Biochemist: The target is an Arabidopsis pectinesterase inhibitor domain-containing protein: MQGLVNMVYQQTERLGYNNLEMFKGLDRTENYSKLKKYYRSCVKEYELSNKAIEEAKGFASSKAYRSASEAASRAFGSVFVCEAYLEGSKTPGYVTTRNWWFERMCDIDKIFTDLLISTKF

The starting binder is a nanobody, numbered sequentially along its chain: ELQLVESGGGLVQAGGSLTVSCAASGSVSNIFLMGWSRQAPGKERELVAEISVNGIANYADTVKGRFTISRDNAKNTLYLQMNSLKPEDTAMYYCAALRYDFDVRKKYRYWGQGTQVTVSG

Structure prediction before any mutation:
């Protein structure tokens, strides 16, 4: 179980970095000021989300599963806010899909981490 | 259920300042984004400012750095500091929240009753 948890956090980190670079590119190239503001906000949310996933992975590695679960929740919340910014906007479909995949990975990280809380006590 | 109650509205002279507040109560967990919208008579409701759980804020261009949104997570209270007020800022100001609800994923589902801000002069 611990090795599996480490692997899912690593995959989440990889997706998070890729999505951060995607939003940096979108922010750089978007000319419509309202959407550009939201892309810039998504860059900030992904920076925070990626930091939270790194923290969660570290906590999980040291068996601090409650702290890991809380950090994974923060990562999910940041990307959920990014998704909310883009709702109703004219964004490319692949952006929505990549956000959705990262959200799912945050959910998986939290679910697996929470199982270790229950097993431990 | 989540309840939002605005306060602090009133009559203020042009060029003046006013702070409106929004107290959240009930199901206050997982509020990832909060915001202020306003509606003037005969106009559509417009988003004024919003702030994420991480402190990342966005503002409508019409408030051009005159307004500052903030939230106090310990008190579950949202604030909007309004400076250099203009007659055009006269509106009913509504508090809104994005809460993660397991079955529903929409921006701003929860709304307060509003507080009236009137700018004379």
């Amino acid at each position: 179980m611990q090795g599996l948890v480490n692997m899912v956090y690593q995959q989440t980190e990889r997706l998070g970095y890729n999505n951060l670079e995607m939003f940096k590119g979108l922010d750089r190239t978007e000319n419509y000021s309202k959407l550009k503001k939201y892309y810039r906000s998504c860059v900030k949310e992904y920076e925070l989300s990626n930091k939270a996933i790194e923290e969660a992975k570290g906590f999980a590695s040291s068996k601090a599963y409650r702290s890991a679960s809380e950090a994974a929740s923060r990562a999910f919340g940041s990307v959920f806010v990014c998704e909310a910014y883009l709702e109703g906007s004219k964004t490319p479909g692949y952006v929505t899909t990549r956000n959705w995949w990262f959200e799912r990975m945050c959910d998986i990280d939290k679910i697996f981490t929470d199982l270790l809380i229950s097993t431990k006590f | 259920e989540l309840q939002l109650v605005e306060s602090g509205g009133g009559l203020v002279q042009a060029g003046g300042s006013l702070t409106v507040s929004c107290a959240a109560s009930g199901s206050v967990s997982n509020i990832f984004l909060m915001g202020w919208s306003r509606q003037a008579p005969g106009k559509e409701r417009e988003l004024v400012a919003e702030i994420s759980v991480n402190g990342i804020a966005n503002y409508a261009d019409t408030v051009k750095g005159r307004f500052t949104i903030s939230r106090d997570n310990a008190k579950n209270t949202l604030y909007l500091q309004m400076n250099s007020l203009k007659p055009e800022d006269t509106a009913m100001y509504y508090c809104a929240a994005l809460r993660y609800d397991f079955d529903v994923r929409k921006k701003y589902r929860y709304w307060g009753q509003g507080t009236q801000v009137t700018v004379s002069g």

All structures and binding effects here are computed estimates, untested by experiment.

Binder N58 rests against target Y38 and hydrogen-bonds to S41. Could N58→T boost binding?

Structural biologist: No, it is predicted to reduce binding. The variant has no reliable modeled placement, but threonine may be too short to reach both of asparagine's partners.

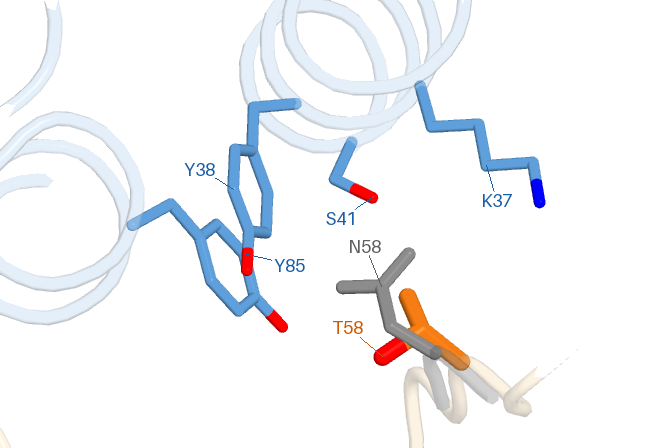
N58→T near target K37, Y38, S41 and Y85, with the old side chain gray, the new one orange and target residues blue. Only one of the repeated predictions is pictured each time, with dashes for its possible hydrogen bonds; the text goes by what most predictions agree on, which may be fewer bonds.

Biochemist: Binder L98 lies against target F80. Is the effect of L98→E on affinity positive, negative or null?

Structural biologist: Negative, as modeled. Glutamate still meets F80, but a charged group probably suits that aromatic surface less than leucine does.

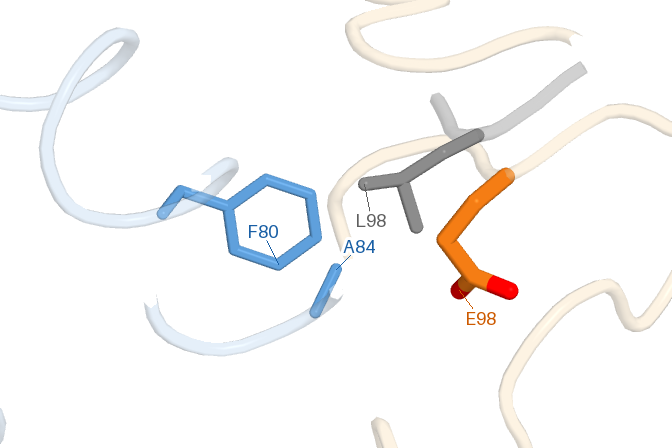
L98→E beside target F80 and A84.

Biochemist: Binder E50 hydrogen-bonds to target Y38 and touches Y85, while binder Y100 contacts target F76 and F80. Where does E50→V + Y100→I land relative to the baseline?

Structural biologist: Far below it, by prediction, with no dependable pose. Losing a hydrogen bond or aromatic packing could each hurt, and this round cannot separate them.

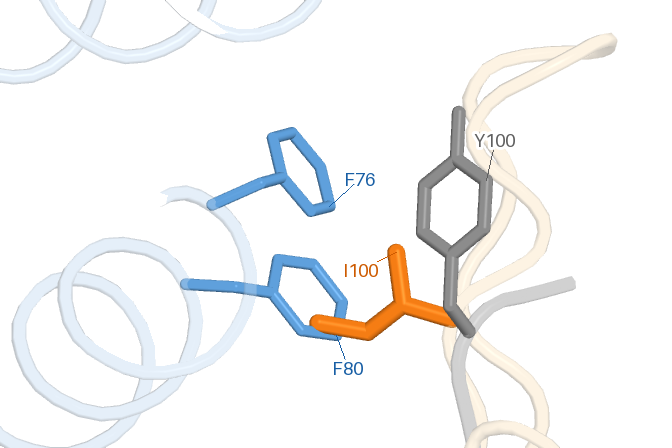
Y100→I overlaid on the baseline pose, near target F76 and F80.

Biochemist: Binder S52 hydrogen-bonds to target E45 and sits against V81. Would you estimate that S52→Y strengthens, weakens or preserves binding?

Structural biologist: Weakens it greatly, by this estimate. The resulting arrangement is uncertain, but tyrosine is probably too bulky for serine's space.

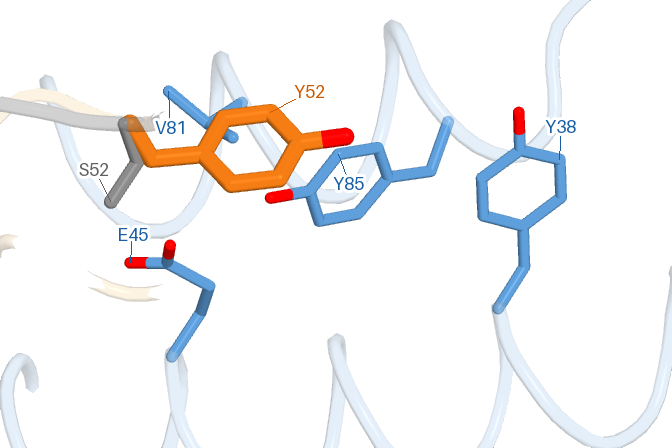
S52→Y overlaid on the baseline pose, among target Y38, E45, V81 and Y85.

Biochemist: Binder N54 hydrogen-bonds to target E45 and S78 and touches L48. Would N54→F outcompete the baseline?

Structural biologist: No, it is expected to lose. No clear binding mode emerges, and phenylalanine's inability to make either hydrogen bond is a plausible cause.

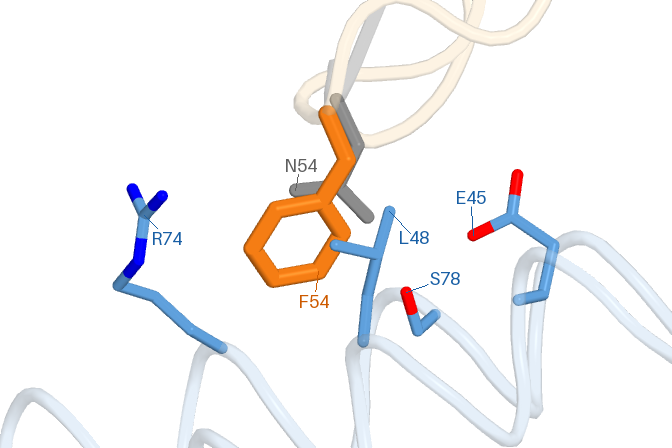
N54→F near target E45, L48, R74 and S78.

Biochemist: Binder K106, in CDR3, only grazes target E87. Imagine changing nothing but K106→E. How would affinity compare?

Structural biologist: Predicted affinity is higher, so this becomes the baseline. The glutamate has no persistent partner on the target, so direct contacts do not explain the gain.

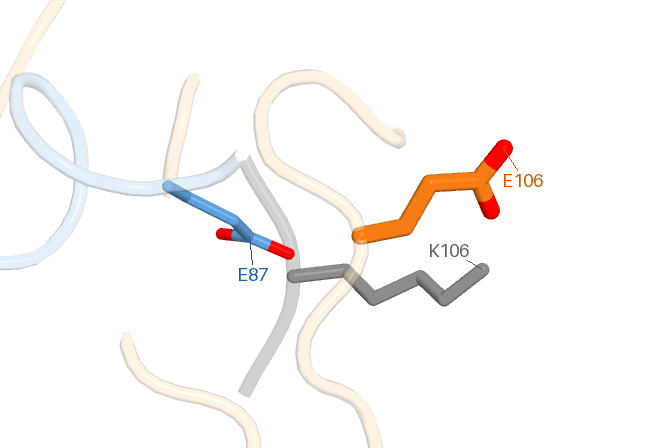
K106→E shown with target E87.

Biochemist: Binder N54 still bridges target E45 and S78 beside L48. Could N54→H boost binding?

Structural biologist: No, computed binding drops. Histidine keeps the L48 contact and the hydrogen bond to S78 but loses the one to E45, suggesting that asparagine's value lies in engaging both.

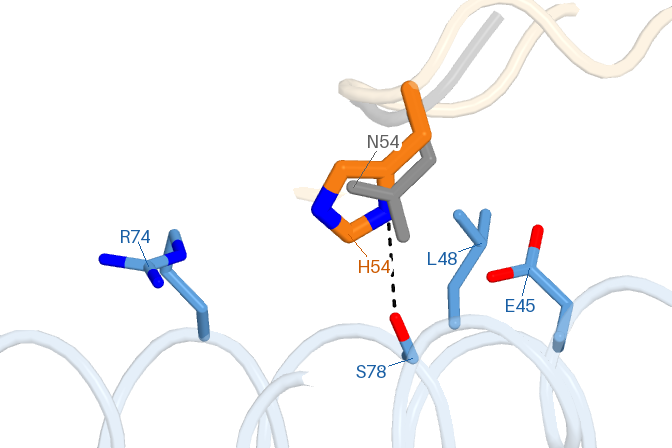
N54→H near target E45, L48, R74 and S78.

Biochemist: Binder Y59 makes a backbone hydrogen bond to target K37, and binder R105 brushes target E87. Is the effect of Y59→S + R105→T positive, negative or null?

Structural biologist: About null in the prediction, so the baseline stays. Both interactions survive, presumably because one uses the backbone and the other is only marginal.

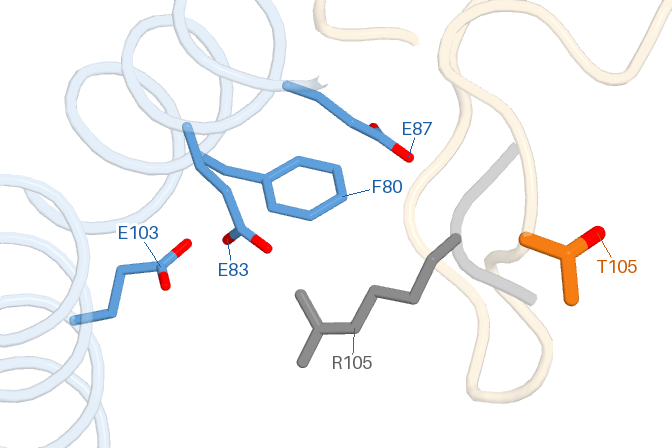
R105→T with target F80, E83, E87 and E103.

Biochemist: Binder R105 skims target E87, and binder K107 makes faint contact with target Y38 and A84. Where does R105→K + K107→Y land against the baseline?

Structural biologist: Far above it, as predicted binding goes, and both substitutions carry forward. Binder Y107 settles against target F80, binder K105 forms a salt bridge with target D107, and the unchanged binder F102 gains contacts with target S73, F76 and K110. CDR3 seems to reseat over a broader surface, though this round alone cannot apportion the credit.

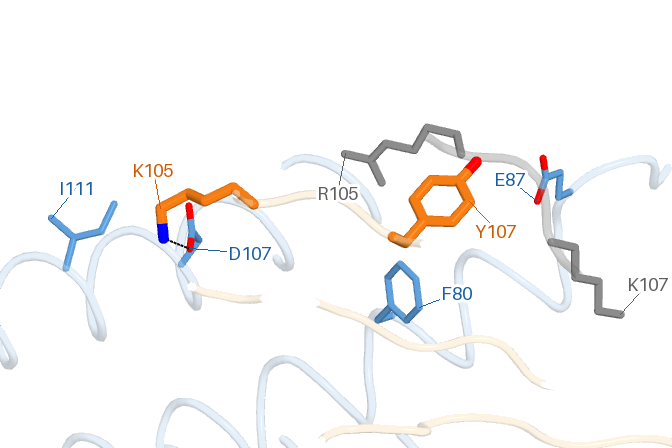
R105→K + K107→Y near target F80, E87, D107 and I111, with the old binder overlaid on the new pose.

Biochemist: Binder S52 engages target E45 and V81, and binder F102 now covers target S73, F76 and K110. Does S52→Y + F102→L strengthen, weaken or preserve binding?

Structural biologist: Weakens it sharply, by this estimate, leaving no trustworthy pose. S52→Y is very damaging alone and could account for this, so the effect of F102→L is unknown.

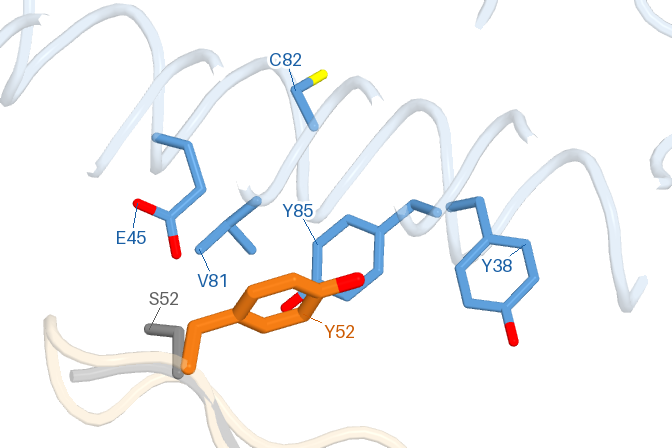
S52→Y overlaid on the baseline pose, among target Y38, E45, V81, C82 and Y85.

Biochemist: Binder K105 pairs with target D107. Would K105→R outcompete the baseline?

Structural biologist: Yes, it is predicted to, and it becomes the baseline. Arginine keeps the salt bridge and adds packing against target D107 and I111, probably through its broader, flatter head group. Since this restores the starting residue, the earlier paired gain points to K107→Y.

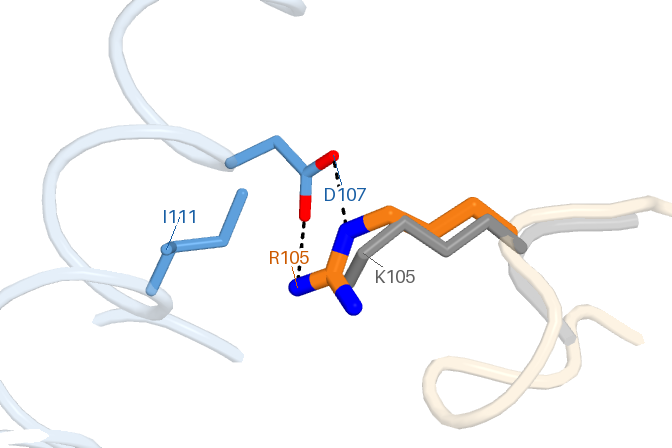
K105→R beside target D107 and I111.

Biochemist: Binder F32, in CDR1, lies across target F76, G77 and F80. Imagine a version differing only by F32→R. How would its affinity compare?

Structural biologist: Its modeled affinity is much lower. Arginine retains G77 and F80 and hydrogen-bonds to target S73, but loses F76. The new bond probably cannot repay placing a charge on this hydrophobic patch.

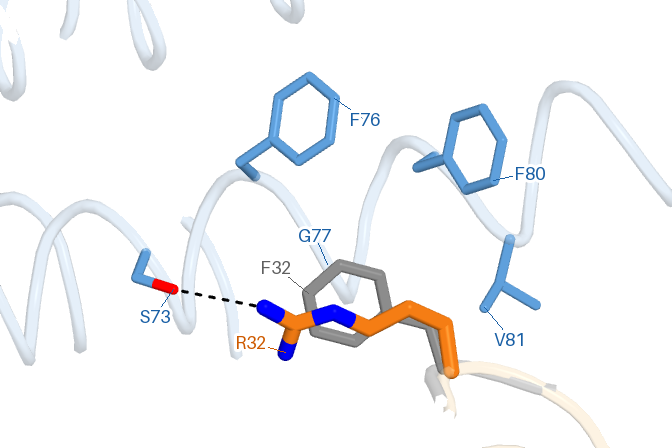
F32→R with target S73, F76, G77, F80 and V81.

Biochemist: Binder S52 still hydrogen-bonds to target E45 next to V81. Could S52→T boost binding?

Structural biologist: No, a large reduction is predicted. Threonine keeps both partners, but binder L33 loses target V81 and binder N58 loses target Y38. Even one extra methyl group appears to disturb the neighboring fit.

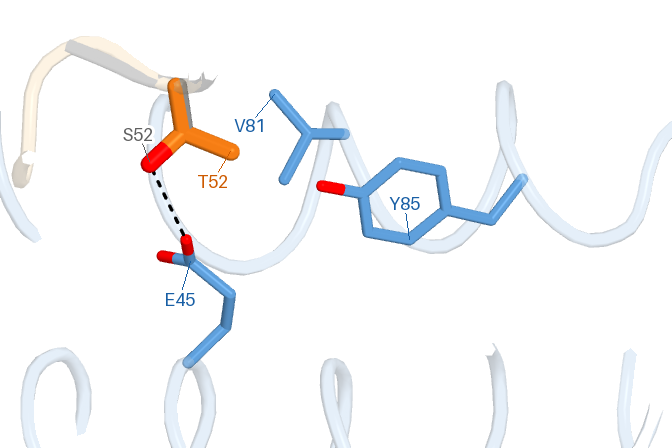
S52→T beside target E45, V81 and Y85.

Biochemist: Binder E50 hydrogen-bonds to target Y38 and leans on Y85, while binder Y59 holds target K37 through the backbone. Is E50→I + Y59→Q positive, negative or null for affinity?

Structural biologist: Strongly negative, as computed. Isoleucine keeps Y85 but loses the Y38 bond, and glutamine scarcely reaches K37. Either loss could contribute.

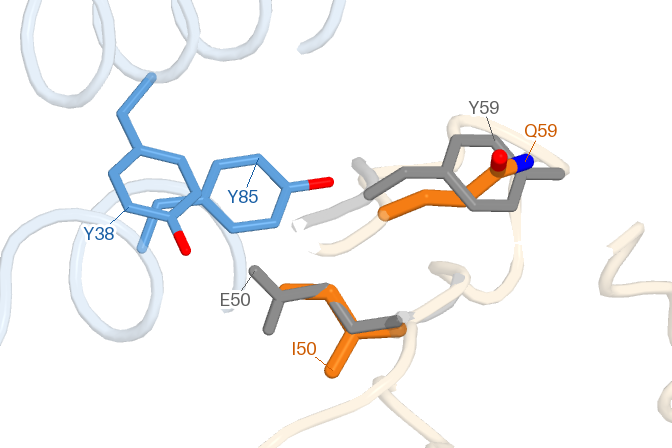
E50→I + Y59→Q shown with target Y38 and Y85.

Biochemist: Binder N54 links target E45 and S78 alongside L48. Where does N54→I land relative to the baseline?

Structural biologist: Far below it in predicted binding. Isoleucine touches E45 and L48 but makes neither hydrogen bond, and binder F32 loses target F76. Nonpolar packing seems a poor replacement for the polar links.

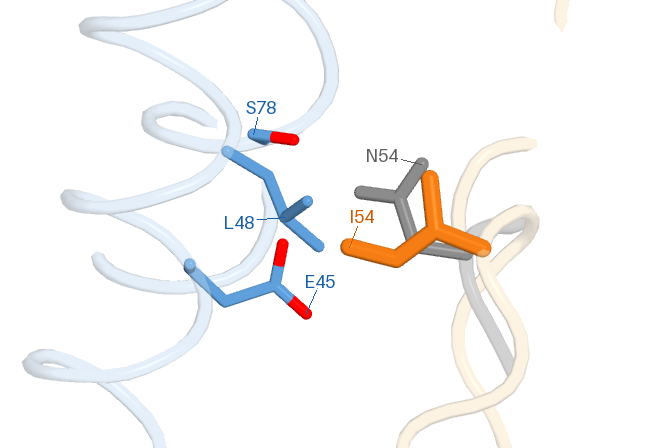
N54→I beside target E45, L48 and S78.

Biochemist: Binder Y59 has its backbone bond to target K37. What is your estimate for Y59→W: stronger, weaker or preserved binding?

Structural biologist: Roughly preserved, by this estimate, and the baseline keeps tyrosine. The bond persists, as with serine, suggesting that the side chain matters little provided the backbone stays put.

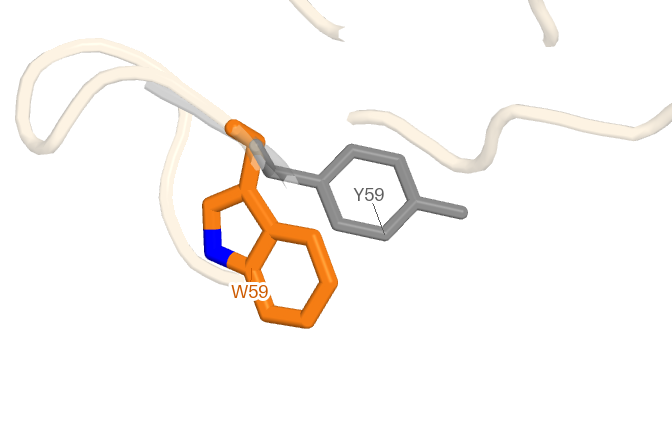
Y59→W, with no target residue close enough to draw.

Biochemist: Binder E50 hydrogen-bonds to target Y38 and contacts Y85. Would E50→Y outcompete the baseline?

Structural biologist: No, it is expected to lose badly. Tyrosine maintains the Y85 contact without the Y38 bond. That bond, or glutamate's fit, seems important, consistent with the paired valine and isoleucine variants.

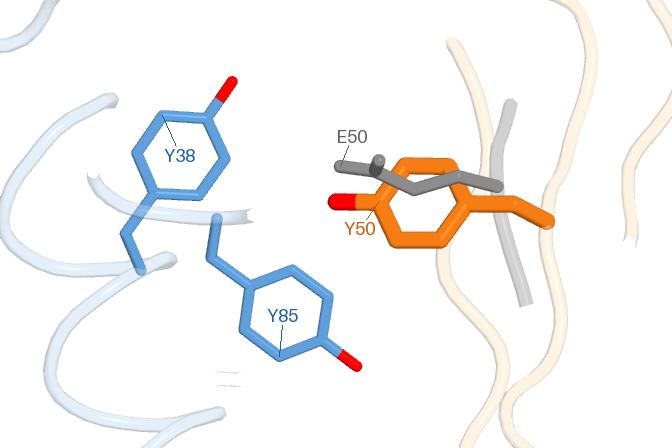
E50→Y beside target Y38 and Y85.

Biochemist: Which design comes out best overall?

Structural biologist: The starting nanobody with K106→E + K107→Y, which has a confidently modeled interface and far better predicted binding than the start: ELQLVESGGGLVQAGGSLTVSCAASGSVSNIFLMGWSRQAPGKERELVAEISVNGIANYADTVKGRFTISRDNAKNTLYLQMNSLKPEDTAMYYCAALRYDFDVREYYRYWGQGTQVTVSG

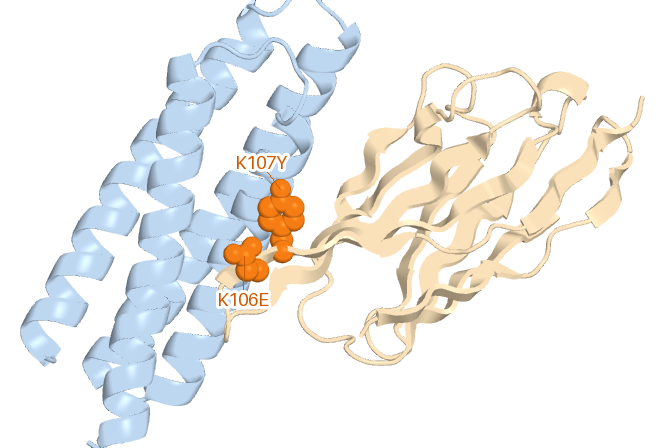
The whole final complex, with the target pale blue, the binder pale orange and the side chains that differ from the start as orange spheres.

Biochemist: What does this target want from a binder?

Structural biologist: The predictions favor matching two kinds of surface on its helices. The polar side prefers precisely sized hydrogen-bonding groups: binder E50 for target Y38, a small binder S52 for target E45, binder N54 for target E45 and S78, and binder N58 for target S41. Binder I56 packs alongside, while target K37 takes a salt bridge from binder D61 and a backbone bond from the more tolerant position 59.

Around target F76, F80 and V81, they favor aromatic and aliphatic side chains, supplied by binder F32, L33, L98, Y100, F102 and Y107. Nearby, binder position 105 does best with arginine against target D107 and I111, and position 106 favors glutamate over lysine for unclear reasons.

They argue against extra bulk at binder position 52, charges at 32 or 98, and giving up the hydrogen-bonding side chains of E50, N54 or N58.